# Shaping a minibinder for mannitol-specific enzyme IIA

The target is the mannitol-specific phosphotransferase enzyme IIA component from Mycoplasma.

Target sequence: MIKNKESVFLIDKFNSKIEAIEFVGNKMVELGYVDKQYIDSMIERDKTASVAIGNYLAIPHGNSDGFKYIKNSGILVVKLKEALTWDDEKVNWIVALALEGDNQLEALQNLAIAFSEKSEVESMNKNLNTLDEIFDFFSNLESEQD

Starting binder: KKLPAKEFLTKLRRLRKLLERSKKRRGWIKFRQFLLFMEAEFEVRAVREEAEEARTGKPPVANQ

A model of the two together, with the target as the first chain:
Amino acid sequence: MIKNKESVFLIDKFNSKIEAIEFVGNKMVELGYVDKQYIDSMIERDKTASVAIGNYLAIPHGNSDGFKYIKNSGILVVKLKEALTWDDEKVNWIVALALEGDNQLEALQNLAIAFSEKSEVESMNKNLNTLDEIFDFFSNLESEQD
Amino acid sequence: KKLPAKEFLTKLRRLRKLLERSKKRRGWIKFRQFLLFMEAEFEVRAVREEAEEARTGKPPVANQ
Repeated sequence: MIKNKESVFLIDKFNSKIEAIEFVGNKMVELGYVDKQYIDSMIERDKTASVAIGNYLAIPHGNSDGFKYIKNSGILVVKLKEALTWDDEKVNWIVALALEGDNQLEALQNLAIAFSEKSEVESMNKNLNTLDEIFDFFSNLESEQD
Repeated sequence: KKLPAKEFLTKLRRLRKLLERSKKRRGWIKFRQFLLFMEAEFEVRAVREEAEEARTGKPPVANQ
């Protein structure tokens, strides 16, 4: 799922969901995944219906107007040490997507499995405390047995 | 590997239907809703790709 440590971040906290979206969006610009205009489409997408989907997970991505700003498909992972209140959810995991290809569909499937049980995500919150641990976890998601 | 928006949409719908048949479906209510909104976004993208193909005579590619 993740092939590059530069796509993994460990952050103490964000003060708002907008700060979180801007952080991940600017990192996707730096990594060459998107143009800067994608960030506004991510903010607009979240207004339509929150991208905080429960079990401590938010999946920010652009709206339909943002597709033209995707340069390369990409996935970016942030773990927050302090949970962020994102609308009606507490969030420790932010997985930002530049969605273009079957790799991101597979990523969505793997996220559904990994974040399906709140107790499992609480275990992830306790146990994944370094960039290497977070990277290893997410880089190995797709290799698990069927 | 980039997919046409119609093909991606078909696969998103399949994923959502698998979640709907899962015995753990209560834990996935917001994820199911998230997938429905993502499908709507890809429906718009698919219409735009079809219009571009009709205009240029070229099949959809992720980057135009």

The structures and binding effects described here are computed estimates that only experiments could confirm.

## The third helix and the N-terminal loop

The first mutant is F34V+E41F, in the binder's third helix. Phe34 rests against the target's Ile53, Ile59 and His61, while Glu41 grazes the target's Arg45, Asn63 and Ser64. Predicted binding is far weaker than for the start. No reliable bound structure emerges, but valine may be too short to fill the ring's place, and a ring at 41 may suit its polar surroundings poorly.

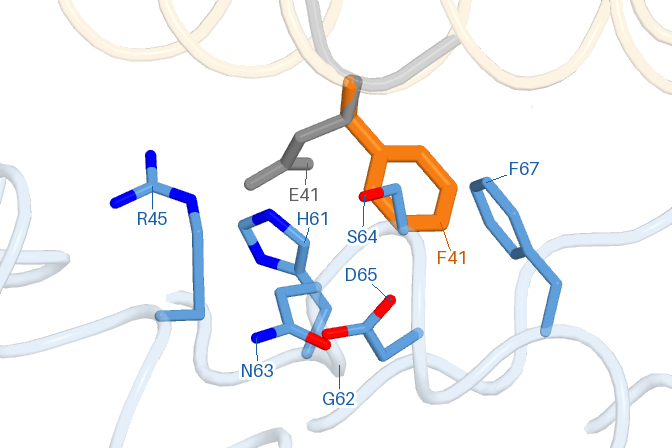
E41F, overlaid on the earlier pose near target Arg45, Asn63 and Ser64, with the old side chain gray, the new one orange and target residues blue. In every panel, a dashed line is a polar contact in that particular model; a bond that most other predictions lack is treated as absent in the text.

In K30Y+F37L, Lys30 starts out touching target Ile53 and forming salt bridges with Asp88 and Glu89, and Phe37 touches target Ala49. The result is a large predicted loss. The binder cannot be placed with confidence, though removing a positive charge beside acidic residues is a plausible cause.

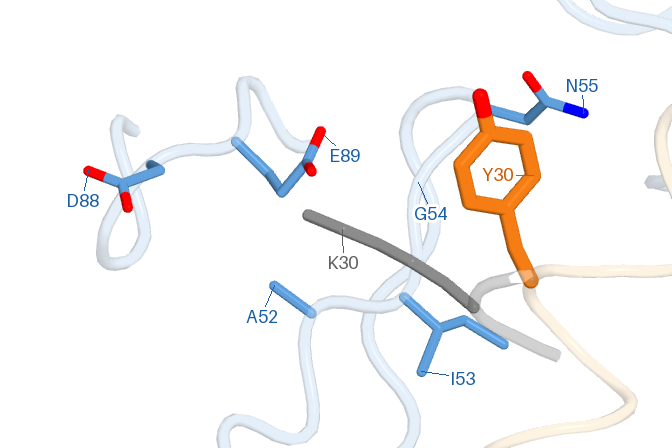
K30Y beside target Ile53, Asp88 and Glu89.

K2R+R45Q changes Lys2, which lies against target Glu100, and the binder's Arg45, which skims target Phe67. Predicted affinity is essentially unchanged, so the start remains the best design so far. Arg2 adds a salt bridge to target Glu100 and a hydrogen bond to the Ile70 backbone, and Gln45 leans on target Phe67, all without net benefit.

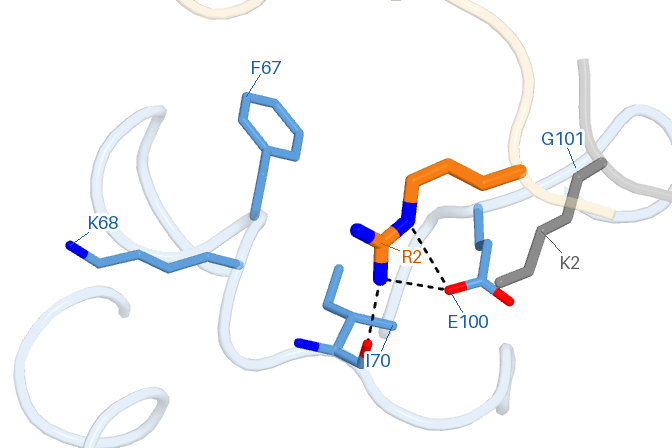
K2R near target Phe67, Ile70 and Glu100.

S22R+F42W replaces Ser22, a loop residue with no lasting target contact, and Phe42, which meets target Phe67. This mutant comes out ahead in the prediction, and both replacements are carried forward. Trp42 spans target Ser64 and Phe67, whereas Arg22 only brushes target Ile113. The broader ring probably covers more surface, although the pairing leaves the credit uncertain.

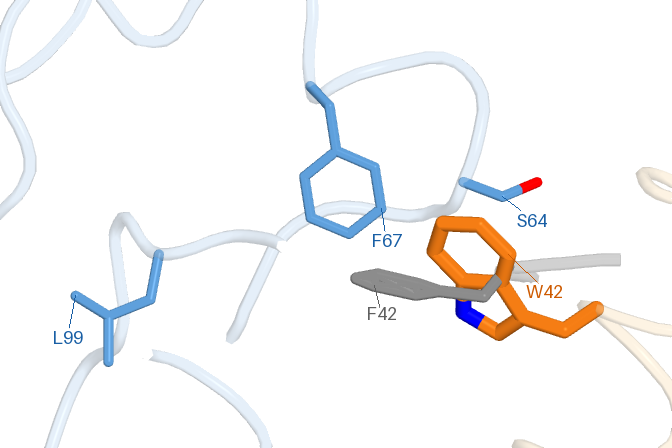
F42W with target Ser64, Phe67 and Leu99.

L3K+K30H alters Leu3, which sits against target Gly101, and Lys30, the partner of target Asp88 and Glu89. Predicted affinity decreases sharply from the best design so far, and no trustworthy pose is found. Both mutants that remove Lys30 fare badly, suggesting that its charge matters, since histidine is mostly neutral. Each also carries another replacement, however.

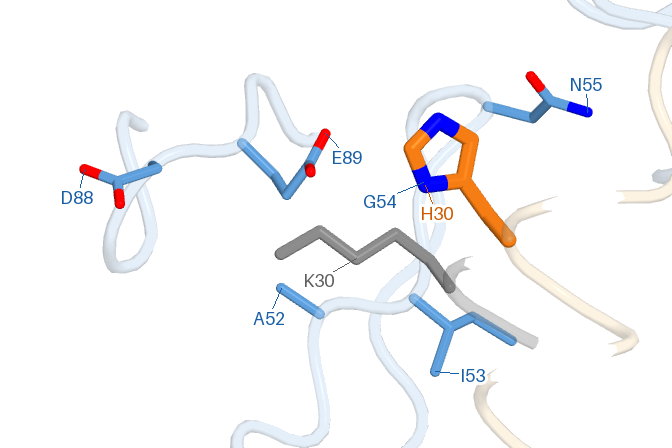
K30H beside target Ile53, Asp88 and Glu89.

Next, K2R+F37D changes Lys2, beside target Glu100, and Phe37, now touching the target's Arg45, Thr48 and Ala49. The pair is predicted to boost binding and is kept. Arg2 forms a salt bridge with target Glu100 and a hydrogen bond to the Phe67 backbone, while Asp37 retains only target Ala49. K2R brought no net gain earlier, so an acid near the target's Arg45 may be helping, though no salt bridge appears there.

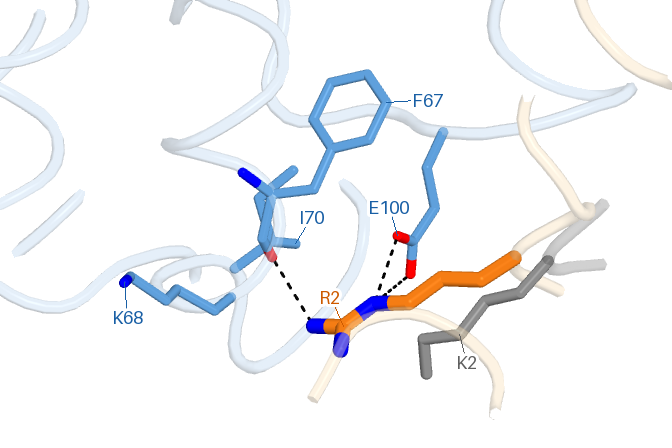
K2R among target Phe67, Lys68, Ile70 and Glu100.

## The first helix and the middle of the binder

R25V+F31L replaces Arg25, which has no steady partner on the target, and Phe31, which contacts target Ile53, Leu108 and Ala112. Predicted binding is stronger, making this the best design so far. Val25 lightly touches target Ala112 and Ser116, and Leu31 keeps only Ala112. Elsewhere, the binder's Trp28 gains a hydrogen bond to the target's Ile53 backbone, and binder Leu19 and Lys24 reach target Gln109 and Ser116, respectively. The smaller side chains may let their neighbors settle closer.

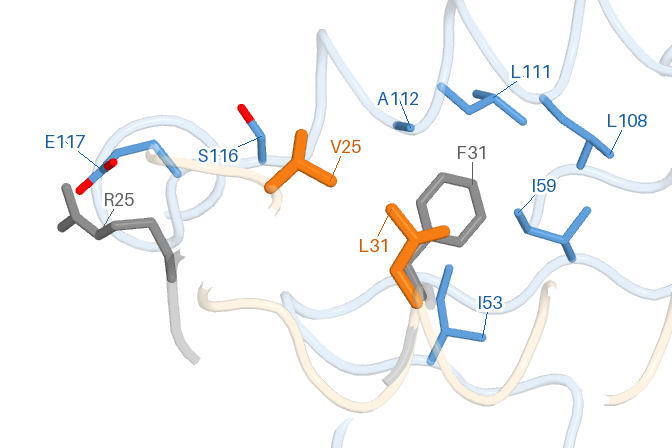
R25V+F31L near target Ile53, Leu108, Ala112 and Ser116.

In L15K+E41Y, the original Leu15 lies against target Leu105 and Gln109, and Glu41 hydrogen-bonds to the side chain and backbone of target Ser64. The mutant comes out far behind in the prediction. Lys15 adds a hydrogen bond to target Gln109, but Tyr41 loses the bonds to Ser64, and binder Arg48 loses its salt bridge to target Asp65. Both the broken polar links and a charge beside the target's greasy Leu105 could be costly.

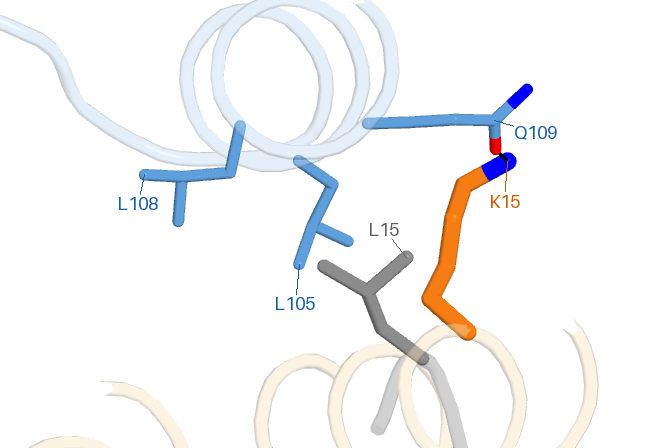
L15K with target Leu105, Leu108 and Gln109.

F8W+W28R changes Phe8, which touches target Gly101 and Leu105, and Trp28, which nestles among target Ile53, Gly54, Asn55, Ala112, Phe115 and Ser116. A large predicted loss follows. Trp8 keeps the old contacts and adds target Gln104. Arg28 hydrogen-bonds to the target backbone at Ile53 and Phe115 but otherwise rests only on Asn55, so losing the ring's broad coverage is the likelier problem.

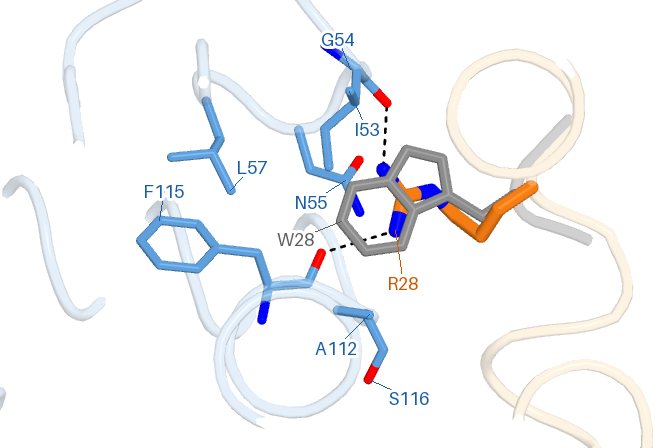
W28R among target Ile53, Asn55, Phe115 and Ser116.

## Along the third helix and its flanking loops

R22S+R45K involves Arg22, now against target Ile113, and the binder's Arg45, which touches target Ser64 and pairs with Asp65. Predicted binding holds about level, and neither replacement is kept. Lys45 preserves the salt bridge and hydrogen-bonds to the target's Ser64 backbone, while Ser22 makes no lasting contact. Lysine seems a fair substitute at 45, and Arg22 looks dispensable.

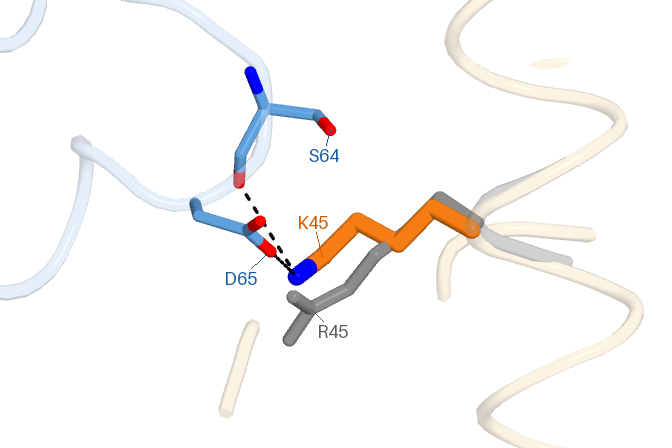
R45K beside target Ser64 and Asp65.

L18I+F34K replaces Leu18, which grazes target Gln109, and Phe34, surrounded by target Val51, Ile53, Ile59, His61 and Leu108. The combination is predicted to diminish binding. Ile18 has no steady contact. Lys34 still touches target Ile53 and Ile59 and hydrogen-bonds to His61, but brings its charge close to the target's Arg45. As with valine earlier, this largely hydrophobic pocket appears to prefer the ring.

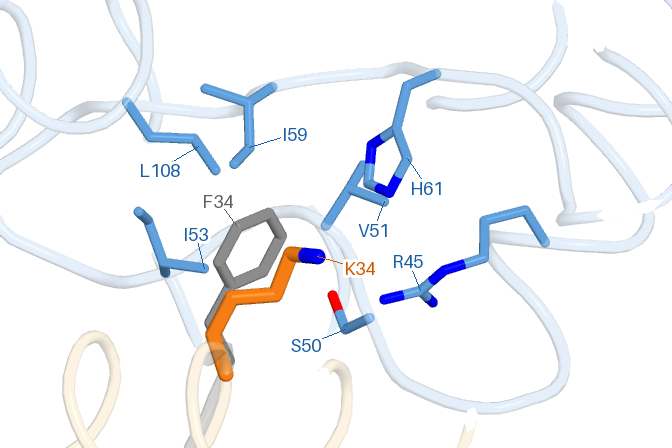
F34K among target Arg45, Ile53, Ile59 and His61.

At the binder's tip, K1Q+R2Q changes Lys1, which skims target Glu100 through Asp102, and Arg2, the salt-bridge partner of target Glu100. The prediction shows no appreciable change, and the best design so far stands. Both glutamines make backbone hydrogen bonds with target Glu100, and Gln2 touches target Phe67, which may offset the missing salt bridge.

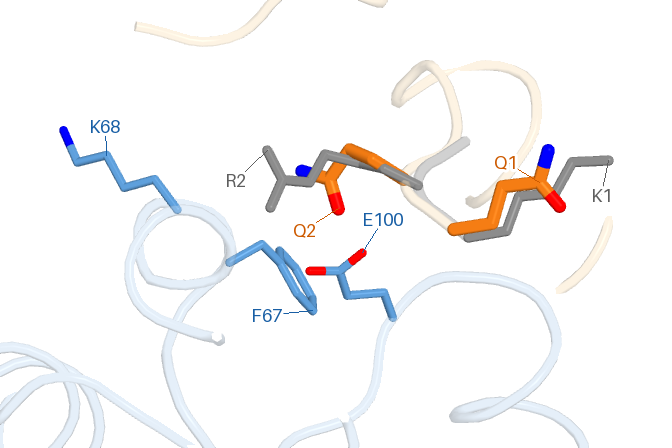
K1Q+R2Q near target Phe67, Lys68 and Glu100.

L3Q+R45I takes Leu3 from beside target Gly101 and binder Arg45 from beside target Ser64 and Asp65. Predicted affinity decreases. Gln3 hydrogen-bonds to target Asp102, and Ile45 lies against target Ser64 and Phe67. These apparently fail to make up for the salt bridge and for contacts lost by binder Phe34, Asp37 and Trp42.

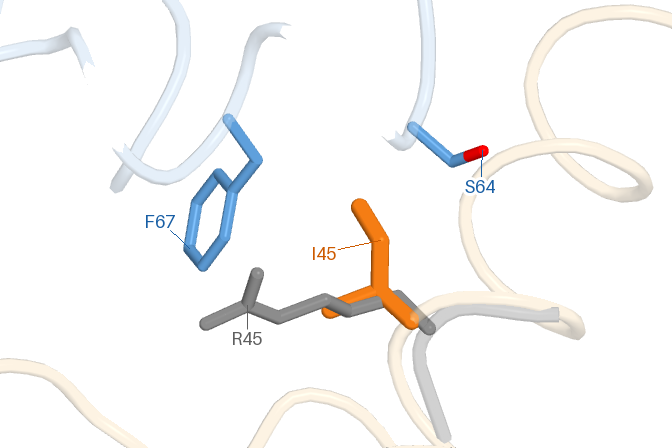
R45I near target Ser64 and Phe67, with the old binder overlaid on the new pose.

## The helical faces and the loop at position 28

L12Y+R45Y changes Leu12, which rests on target Leu105, along with the binder's Arg45, paired with target Asp65. This mutant comes out behind in the prediction. Tyr12 still meets Leu105, while Tyr45 touches target Ser64 and Phe67 without a salt bridge. Binder Lys11 also slips off target Leu105, so both the lost charge and extra bulk in the first helix may contribute.

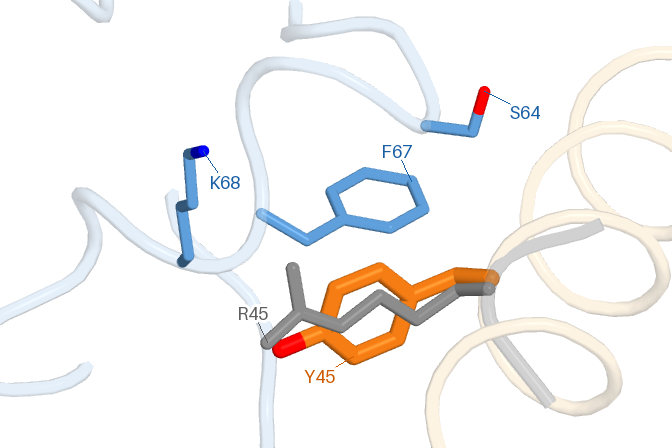
R45Y near target Ser64, Phe67 and Lys68, with the old binder overlaid on the new pose.

W28I+R45N replaces Trp28, bonded to the target's Ile53 backbone, and again the binder arginine that pairs with target Asp65. Predicted binding is weaker. Ile28 keeps much of the nonpolar contact but loses the hydrogen bond and target Gly54 and Asn55, and Asn45 hardly reaches the target. Tryptophan seems to combine coverage and hydrogen bonding as neither isoleucine nor arginine does, though position 45 may share the blame.

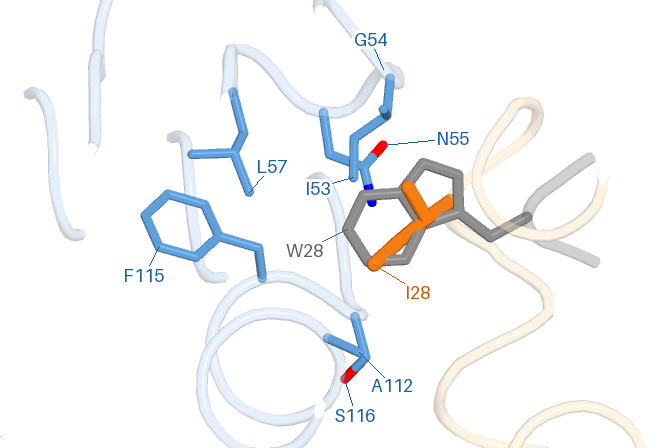
W28I among target Ile53, Gly54, Asn55 and Phe115.

In L12F+R22Q, Leu12 starts against target Leu105 and Arg22 against target Ile113. Predicted affinity decreases steeply. Phe12 still touches Leu105 and Gln22 only brushes Ile113, while binder Leu19 and Phe34 lose target Gln109 and Leu108, respectively. Removing Arg22 was tolerated before, so suspicion falls on the ring at 12, but the contacts do not explain the size of the loss.

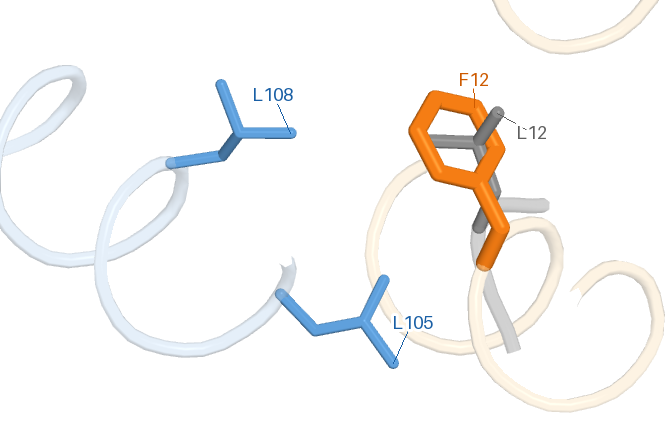
L12F beside target Leu105 and Leu108.

## The whole interface

The best design overall carries K2R+S22R+R25V+F31L+F37D+F42W, and its predicted binding is far stronger than that of the start.

Final binder: KRLPAKEFLTKLRRLRKLLERRKKVRGWIKLRQFLLDMEAEWEVRAVREEAEEARTGKPPVANQ

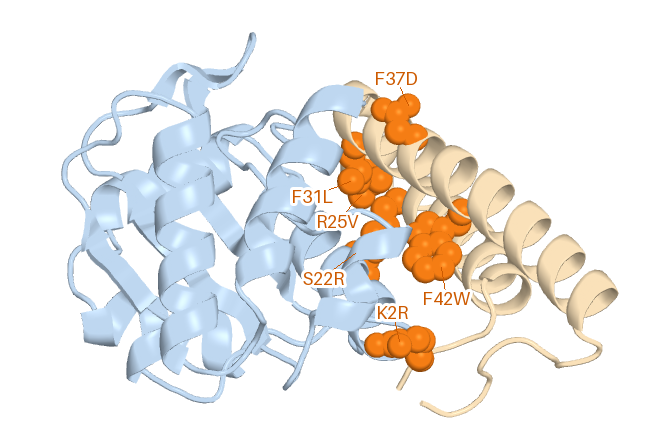
The final complex, with the target pale blue, the binder pale orange and side chains that differ from the start as orange spheres.

Because replacements come in pairs, the preferences at single positions are inferences. The predictions favor aromatic anchors on the binder: Phe34 in the target pocket around Ile53, Ile59 and His61, Trp28 between the target's Ile53 loop and Phe115, and Trp42 over target Ser64 and Phe67. Binder Phe8, Leu12 and Leu15 supply a nonpolar face for target Leu105.

Around these anchors, the predictions favor matched polar groups: Lys30 for target Asp88 and Glu89, Glu41 for target Ser64, and Arg48 plus arginine or lysine at 45 for target Asp65. Glutamine at 45 is tolerated in the starting design, where that position has no salt bridge. Binder positions 1, 2 and 22 look forgiving, and 25, 31 and 37 do well with smaller side chains.

The predictions argue against rings at binder positions 12 and 41, positive charges at 15, 28 and 34, smaller substitutes for Trp28 or Phe34, and giving up Leu3 or the charge of Lys30.